User: The target is a phage protein.

Target sequence: MALEITKTTRLVGNLKIGDEVVKQYTVDVDEHGVSTVSEFLYHSELYAEHRHEMRNQEKLFRDKRYELEDAVLAEIESNKKEQ

Starting minibinder: MKVEVLLELRRKLKMPLKKAEEFLERLKQILDEYILKGSIKRYYIPFQVPPHDGGLALAYLKVRVALKDPEAKERLREELERLVREFLV

The predicted pose of the binder on its target:
């Protein structure tokens, strides 16, 4: 009898105007360091009206994704040491 | 009454991190042109990124776009396919 545990870490970025989610980013990083990324544009007209600021926020989210990916890789390396 | 037309492209891609960042930026520039023209209603773009130190940064891409008319769909499809060819040797 064996218990198998797998872990996935998720980051969600919501680009909002008021309470409206205009665009959503998701990142799922698995225990091997593979990222599955998705971008959802929900409201193209609102995105276009605020395009410059939306693009700046997208860059900030990308930086957070890289930080998450780096943290997962460091965790994987740390777990190898604890053998 | 409005009719939505769906464009879906699926590609298995292999490219280095630097190229993958350039490719995604170019992809978004194309989509911006269609957004500014009012041709796109919504989109969904999933992709996979292997670990940074693996040499590959974009292994799988799907692009699903809801457009306002079939002519915009065919033009966008052709532009996206041309972009893919430019980034694959």
């Amino acid at each position: 009898m064996a218990l198998e545990i797998t872990k996935t870490t998720r980051l969600v970025g919501n680009l909002k105007i008021g309470d409206e989610v205009v665009k959503q980013y998701t990142v799922d990083v698995d225990e091997h360091g593979v990222s599955t990324v998705s971008e959802f544009l929900y409201h193209s007209e609102l995105y276009a009206e605020h395009r410059h600021e939306m693009r700046n926020q997208e860059k900030l989210f990308r930086d957070k994704r890289y930080e998450l990916e780096d943290a997962v890789l460091a965790e994987i390396e740390s777990n190898k040491k604890e053998q | 009454m409005k009719v939505e037309v769906l464009l879906e492209l699926r590609r298995k891609l292999k490219m280095p991190l630097k190229k993958a960042e350039e490719f995604l930026e170019r992809l978004k520039q194309i989509l911006d042109e269609y957004i500014l023209k009012g041709s796109i209603k919504r989109y969904y773009i999933p992709f996979q990124v292997p670990p940074h130190d693996g040499g590959l940064a974009l292994a799988y891409l799907k692009v699903r776009v809801a457009l306002k008319d079939p002519e915009a769909k065919e033009r966008l499809r052709e532009e996206l396919e041309r972009l893919v060819r430019e980034f694959l040797v």

All structures and binding effects here are a model's predictions, presumably reasonable but not measured.

What happens in the first step, with Leu36Gln + Tyr44Val in the binder?

Reply: The pair is predicted to destabilize the complex, so the starting design remains the incumbent. Gln36 still rests against target Arg51, and Val44 against target Phe40. With the partners unchanged, the contacts leave the loss unexplained.

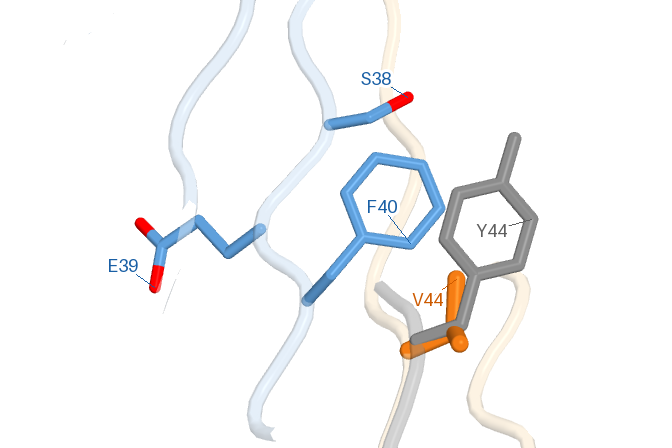
Tyr44Val beside target Ser38, Glu39 and Phe40, with the old side chain gray, the new one orange and target residues blue. Here and below, any dashes link polar atoms that lie close in one sampled model; the discussion ignores those that don't recur across predictions.

User: And Tyr44Met + Phe47Leu?

Reply: This design is far less likely to bind, by the model, which cannot place it reliably. The edits remove aromatic rings that lay against target Phe40 and Val37, but without a trustworthy structure the cause is uncertain.

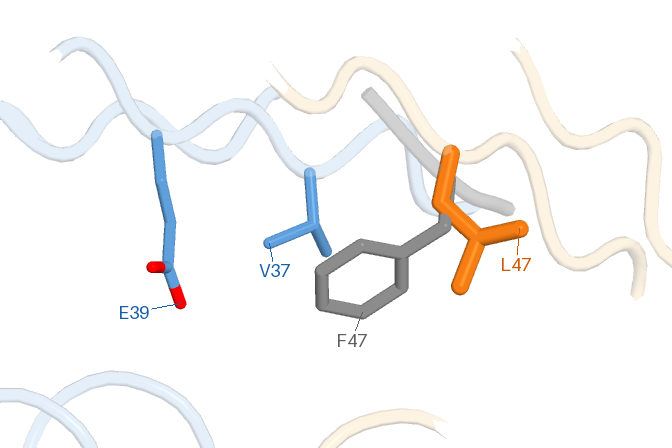
Phe47Leu with target Val37 and Glu39.

User: What about Glu21Trp + Ile45Leu?

Reply: Predicted binding is much weaker. Trp21 gives up the glutamate's hydrogen bond to target Tyr66 and lies against target Ser35, Val37 and Arg65. Leu45 keeps the backbone bond to target Glu39, so suspicion falls on the bulky tryptophan.

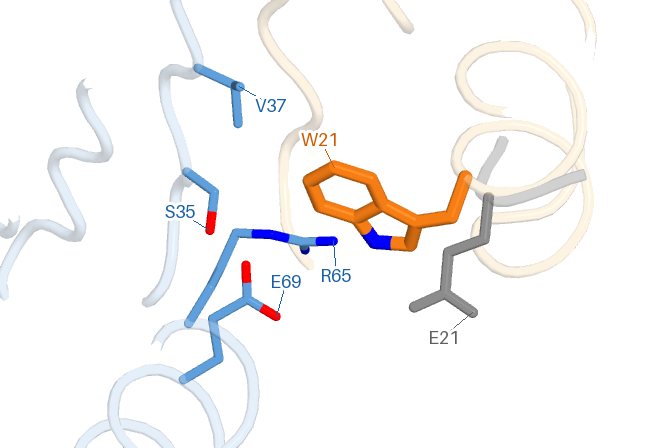
Glu21Trp with target Ser35, Val37, Arg65 and Glu69, the old binder overlaid on the new pose.

User: Next is Glu25Gln + Pro46Ile.

Reply: It outperforms in silico and becomes the incumbent. On the binder's first helix, position 25 trades a salt bridge with target Arg55 for a hydrogen bond to target Arg62, while binder Glu21 and Asp32 gain salt bridges to target Arg65 and Arg51. Ile46 only grazes the target, but removing proline may steady the binder strand that pairs with it. Either edit could be responsible.

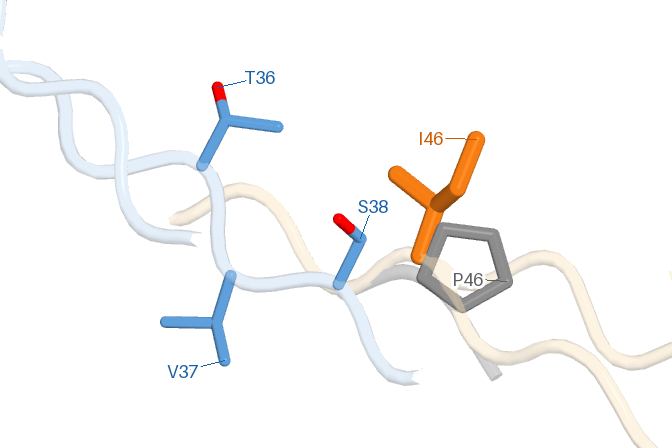
Pro46Ile beside target Thr36, Val37 and Ser38.

User: How does Lys28Val + Phe47Thr + Asp53Ser fare?

Reply: It is predicted to destabilize the complex severely. Valine cannot make Lys28's salt bridges to target Glu39 and Glu58, and binder Glu21 loses target Arg65 and Tyr66. Thr47 keeps the backbone bond to target Val37, and position 53 has no lasting contact either way. Lost charge pairing is a plausible cause.

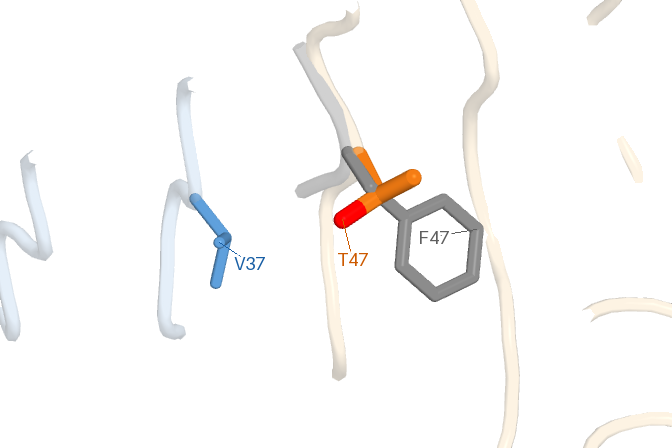
Phe47Thr beside target Val37.

User: Leu24Met + Phe47Arg?

Reply: Predicted binding is about the same, and the incumbent stays. Met24 loses an already faint contact. Arg47 keeps its backbone bond and packs against target Val37, though it nears the like-charged target Arg65. Position 47 apparently does not require a ring.

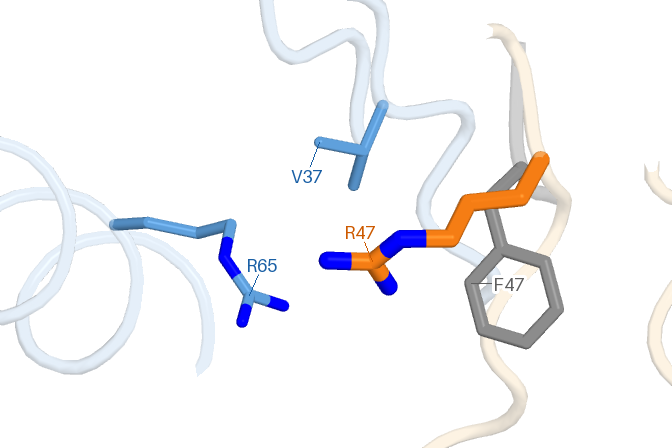
Phe47Arg with target Val37 and Arg65.

User: What does Leu36Phe + Phe47Leu + Pro51Ser do?

Reply: It underperforms in silico. Phe36 and Leu47 retain their partners, target Arg51 and Val37. In the binder's loop, Ser51 gains hydrogen bonds to target Gly33 and touches target Leu73, but leaves target Val34. Proline's packing or rigidity may be worth more than those bonds.

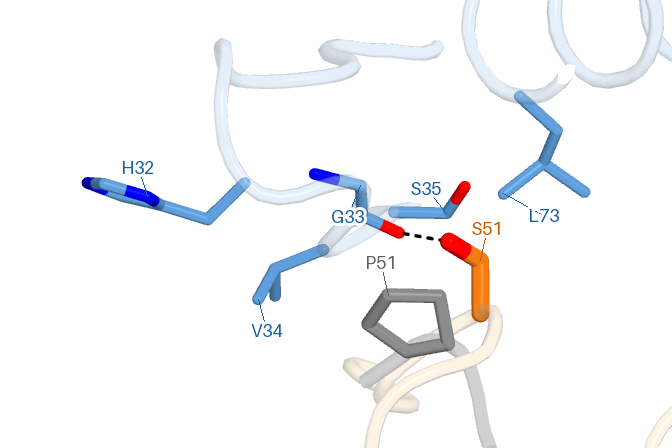
Pro51Ser with target His32, Gly33, Val34, Ser35 and Leu73.

User: And Tyr43Leu + Ile45Lys?

Reply: The design is predicted to bind more weakly. Leu43 lacks the hydroxyl that bonded to target Lys23 and Glu39. Lys45 forms a salt bridge with that glutamate, but binder Lys28 loses its own, suggesting that the lysines compete.

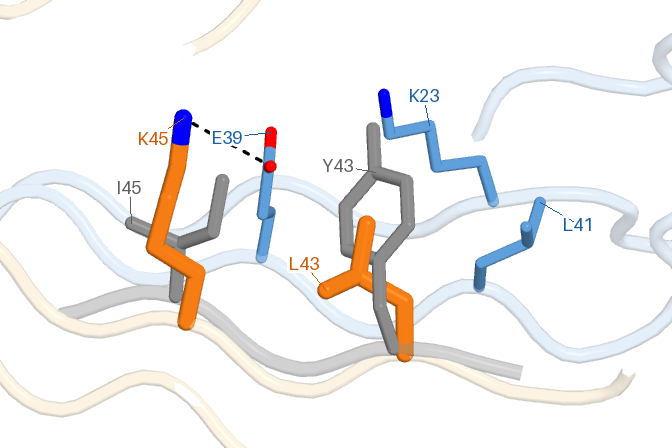
Tyr43Leu + Ile45Lys with target Lys23, Glu39 and Leu41.

User: What about Leu24Phe + Lys28Arg + Pro50Ile?

Reply: The model sees no real change, so the incumbent stands. Phe24 adds packing against target Val37 and Glu39, and Ile50 against target Val34. Arg28 preserves the salt bridges but approaches target Lys23 and Arg62, whose repulsion may offset the gains.

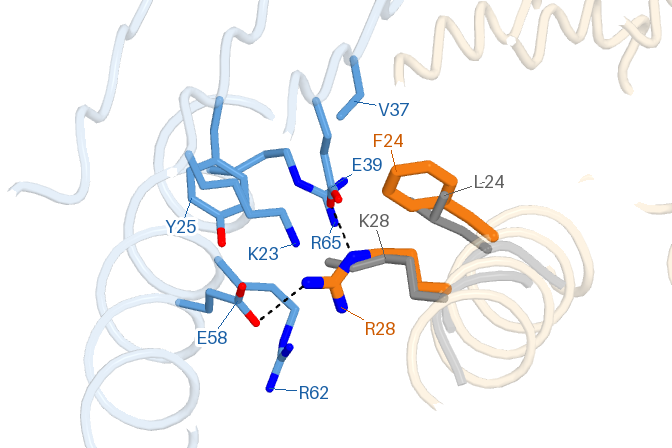
Lys28Arg + Leu24Phe with target Lys23, Tyr25, Val37, Glu39, Glu58, Arg62 and Arg65.

User: Now Leu24Ile + Tyr43Arg + Tyr44Leu.

Reply: Binding becomes less likely, by the model. Arg43 pairs with target Glu39 but puts positive charge beside target Lys23, where tyrosine could bond to both. Leu44 still touches target Phe40, Ile24 has no lasting contact, and binder Glu21 loses target Arg65 and Tyr66. Several of these changes could contribute.

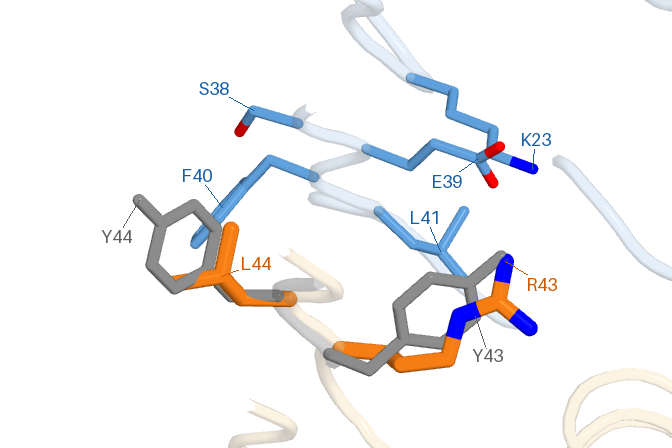
Tyr43Arg + Tyr44Leu with target Lys23, Ser38, Glu39, Phe40 and Leu41.

User: Glu21Gln + Lys28Asn + Ile40Tyr?

Reply: This underperforms badly in silico. Gln21 loses the salt bridge to target Arg65 and the hydrogen bond to target Tyr66, while Asn28 loses the bridges to target Glu39 and Glu58. Tyr40 adds packing against target Leu41, which seemingly cannot make up for neutralizing both charges.

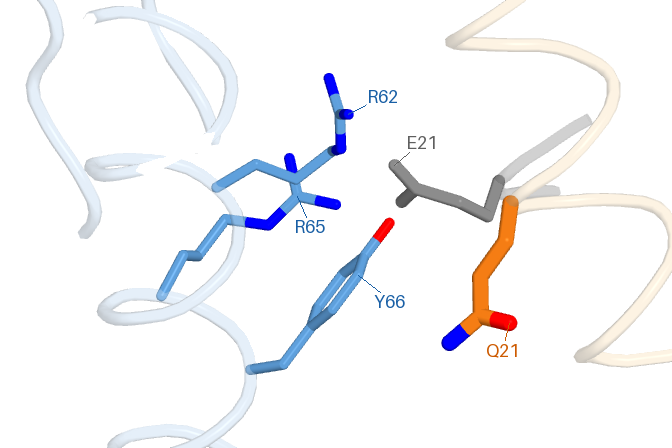
Glu21Gln with target Arg62, Arg65 and Tyr66.

User: How about Lys28Met + Leu36Pro + Tyr44Asp?

Reply: The predicted complex is less stable. Met28 still lies against target Glu39 but has no charge to pair with it. Pro36 and Asp44 keep touching target Arg51 and Phe40, although proline may strain the helix and aspartate is a poor match for an aromatic neighbor.

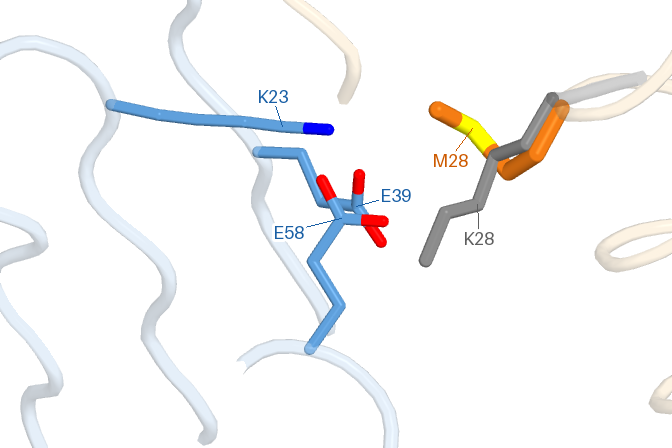
Lys28Met with target Lys23, Glu39 and Glu58.

User: And Gln48Glu + Pro51Tyr?

Reply: Weaker binding is predicted. Glu48, whose charged side chain cannot donate a hydrogen bond, loses glutamine's bond to target Thr36. Tyr51, like the earlier serine, bonds to target Gly33 and reaches target Leu73 at the expense of target Val34. Either loss might matter.

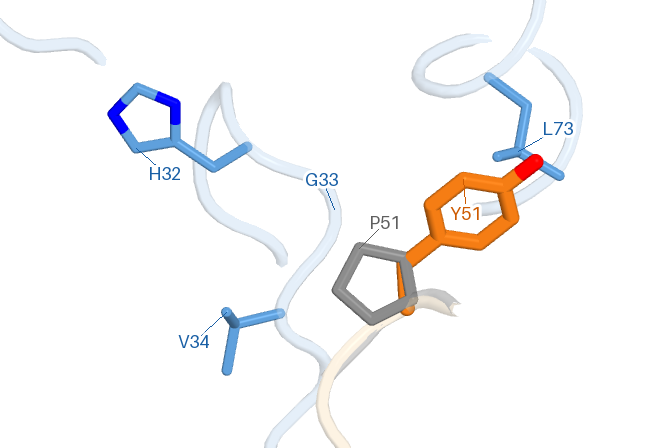
Pro51Tyr with target His32, Gly33, Val34 and Leu73.

User: What comes of Ile35Val + Leu36Met + Ile46Gln?

Reply: These edits are predicted to stabilize the complex, and this design is the new incumbent. Val35 keeps target Leu41 and swaps target Tyr47 for Ser44. Flexible Met36 reaches target Ala48 as well as Arg51. On the strand, Gln46 settles against target Thr36, and binder Ile45 now packs against target Glu39. A closer overall fit seems likely, with no single edit proven responsible.

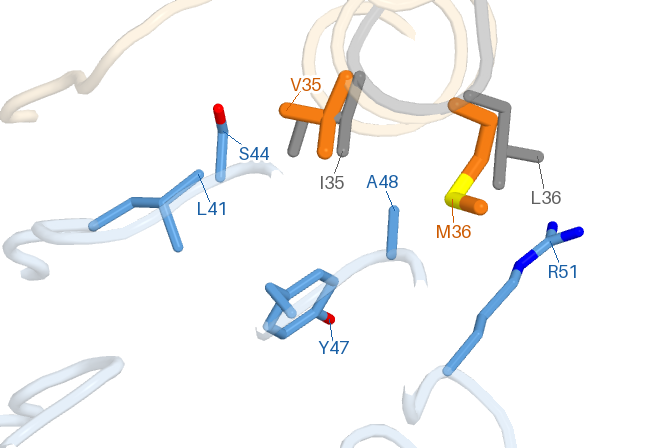
Ile35Val + Leu36Met with target Leu41, Ser44, Tyr47, Ala48 and Arg51.

User: Next is Pro16Leu + Asp32Glu + Arg82Asp.

Reply: It performs about equally in silico and is not kept. The longer Glu32 holds the salt bridge to target Arg55, adds one to target Arg51 and touches target Tyr47, but binder Lys41 loses a backbone bond to target Ser44. Positions 16 and 82 make no lasting target contact.

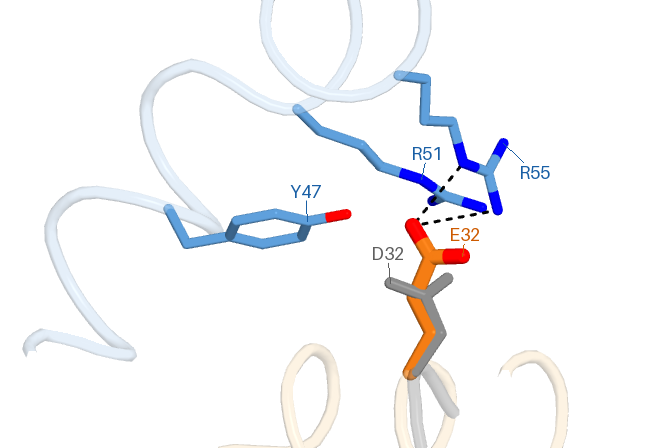
Asp32Glu with target Tyr47, Arg51 and Arg55.

User: What about Asp32Glu + Ile45Leu?

Reply: Predicted stability is essentially unchanged, so the incumbent stays. Glu32 still pairs with target Arg55 and adds packing, while Leu45 meets target Glu39 just as isoleucine does. That tolerance points further toward Trp21 as the problem in the third step.

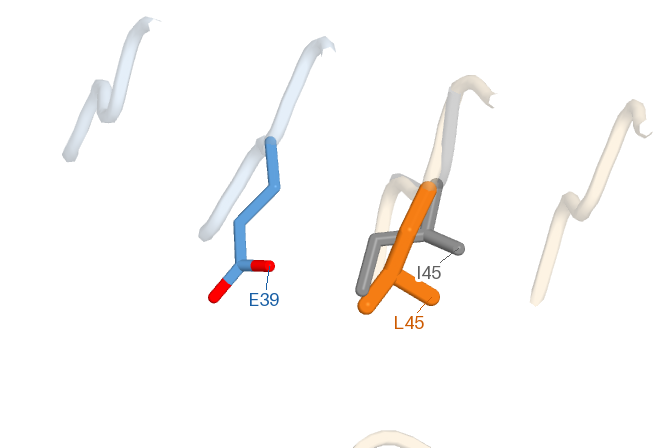
Ile45Leu beside target Glu39.

User: Glu21Tyr + Leu24Phe + Tyr44Arg?

Reply: The model makes this one less likely to bind. Tyr21 loses the glutamate's hold on target Arg65 and Tyr66 and finds no replacement. Phe24 and Arg44 keep their contacts with target Val37 and Phe40, making position 21 the likeliest cause.

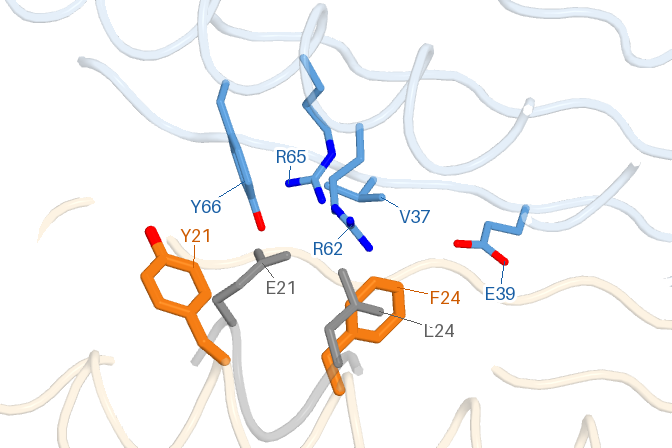
Glu21Tyr + Leu24Phe with target Val37, Glu39, Arg62, Arg65 and Tyr66.

User: And Phe47Ile + Gln48Ser?

Reply: It is predicted to bind more weakly. Ile47 keeps the backbone bond to target Val37. The shorter Ser48 still bonds to target Thr36 but no longer reaches target Val34, and binder Val35 slips from target Ser44. Thinner packing may account for the decline.

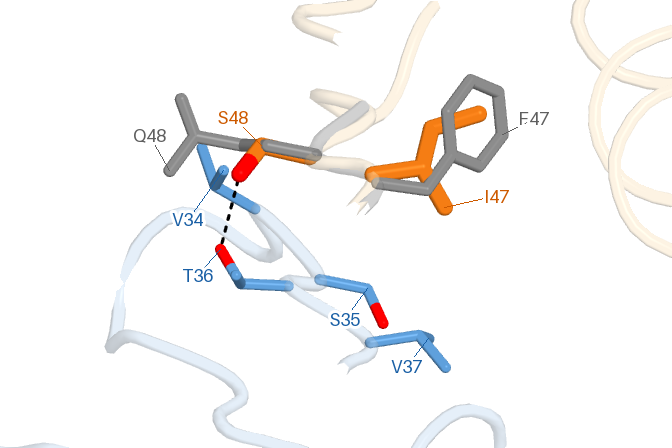
Gln48Ser + Phe47Ile with target Val34, Ser35, Thr36 and Val37.

User: Which design is best overall, and what does this target want?

Reply: The best carries Glu25Gln + Ile35Val + Leu36Met + Pro46Gln. It is predicted to bind much more tightly than the start, with a confidently modelled interface.

Final sequence: MKVEVLLELRRKLKMPLKKAEEFLQRLKQILDEYVMKGSIKRYYIQFQVPPHDGGLALAYLKVRVALKDPEAKERLREELERLVREFLV

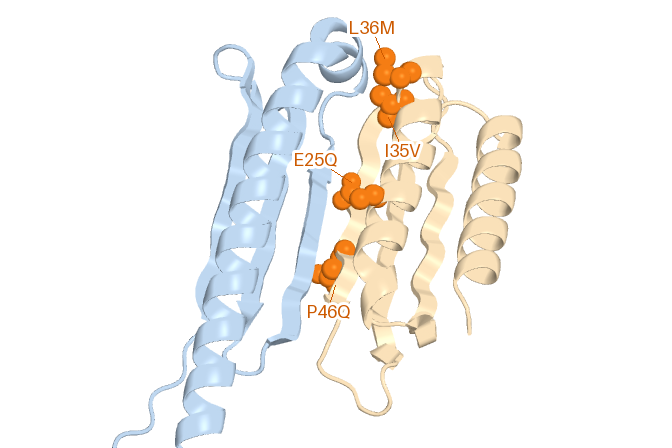
The final complex, with the target pale blue, the binder pale orange and side chains that differ from the start as orange spheres.

The edits all came in combinations, so preferences at single positions are inferences. The predictions favor a binder strand whose residues 43, 45, 47 and 49 pair through their backbones with target Leu41, Glu39, Val37 and Ser35. Along it, they favor Tyr43 bonding to target Lys23, Tyr44 against target Phe40, isoleucine or leucine at 45, and glutamines at 46 and 48 against target Thr36, followed by Pro51 against target Gly33 and Val34.

On the binder's helix, they favor complementary charges: Glu21 for target Arg65 and Tyr66, lysine or arginine at 28 for target Glu39, and either acid at 32 for target Arg55. Val35 and Met36 supply nonpolar packing against target Leu41, Ser44, Ala48 and Arg51.

By the model, the changes to avoid are neutralizing binder position 21 or 28, replacing Tyr43, Tyr44, Gln48 or Pro51, and adding a lysine at 45 that may compete for target Glu39.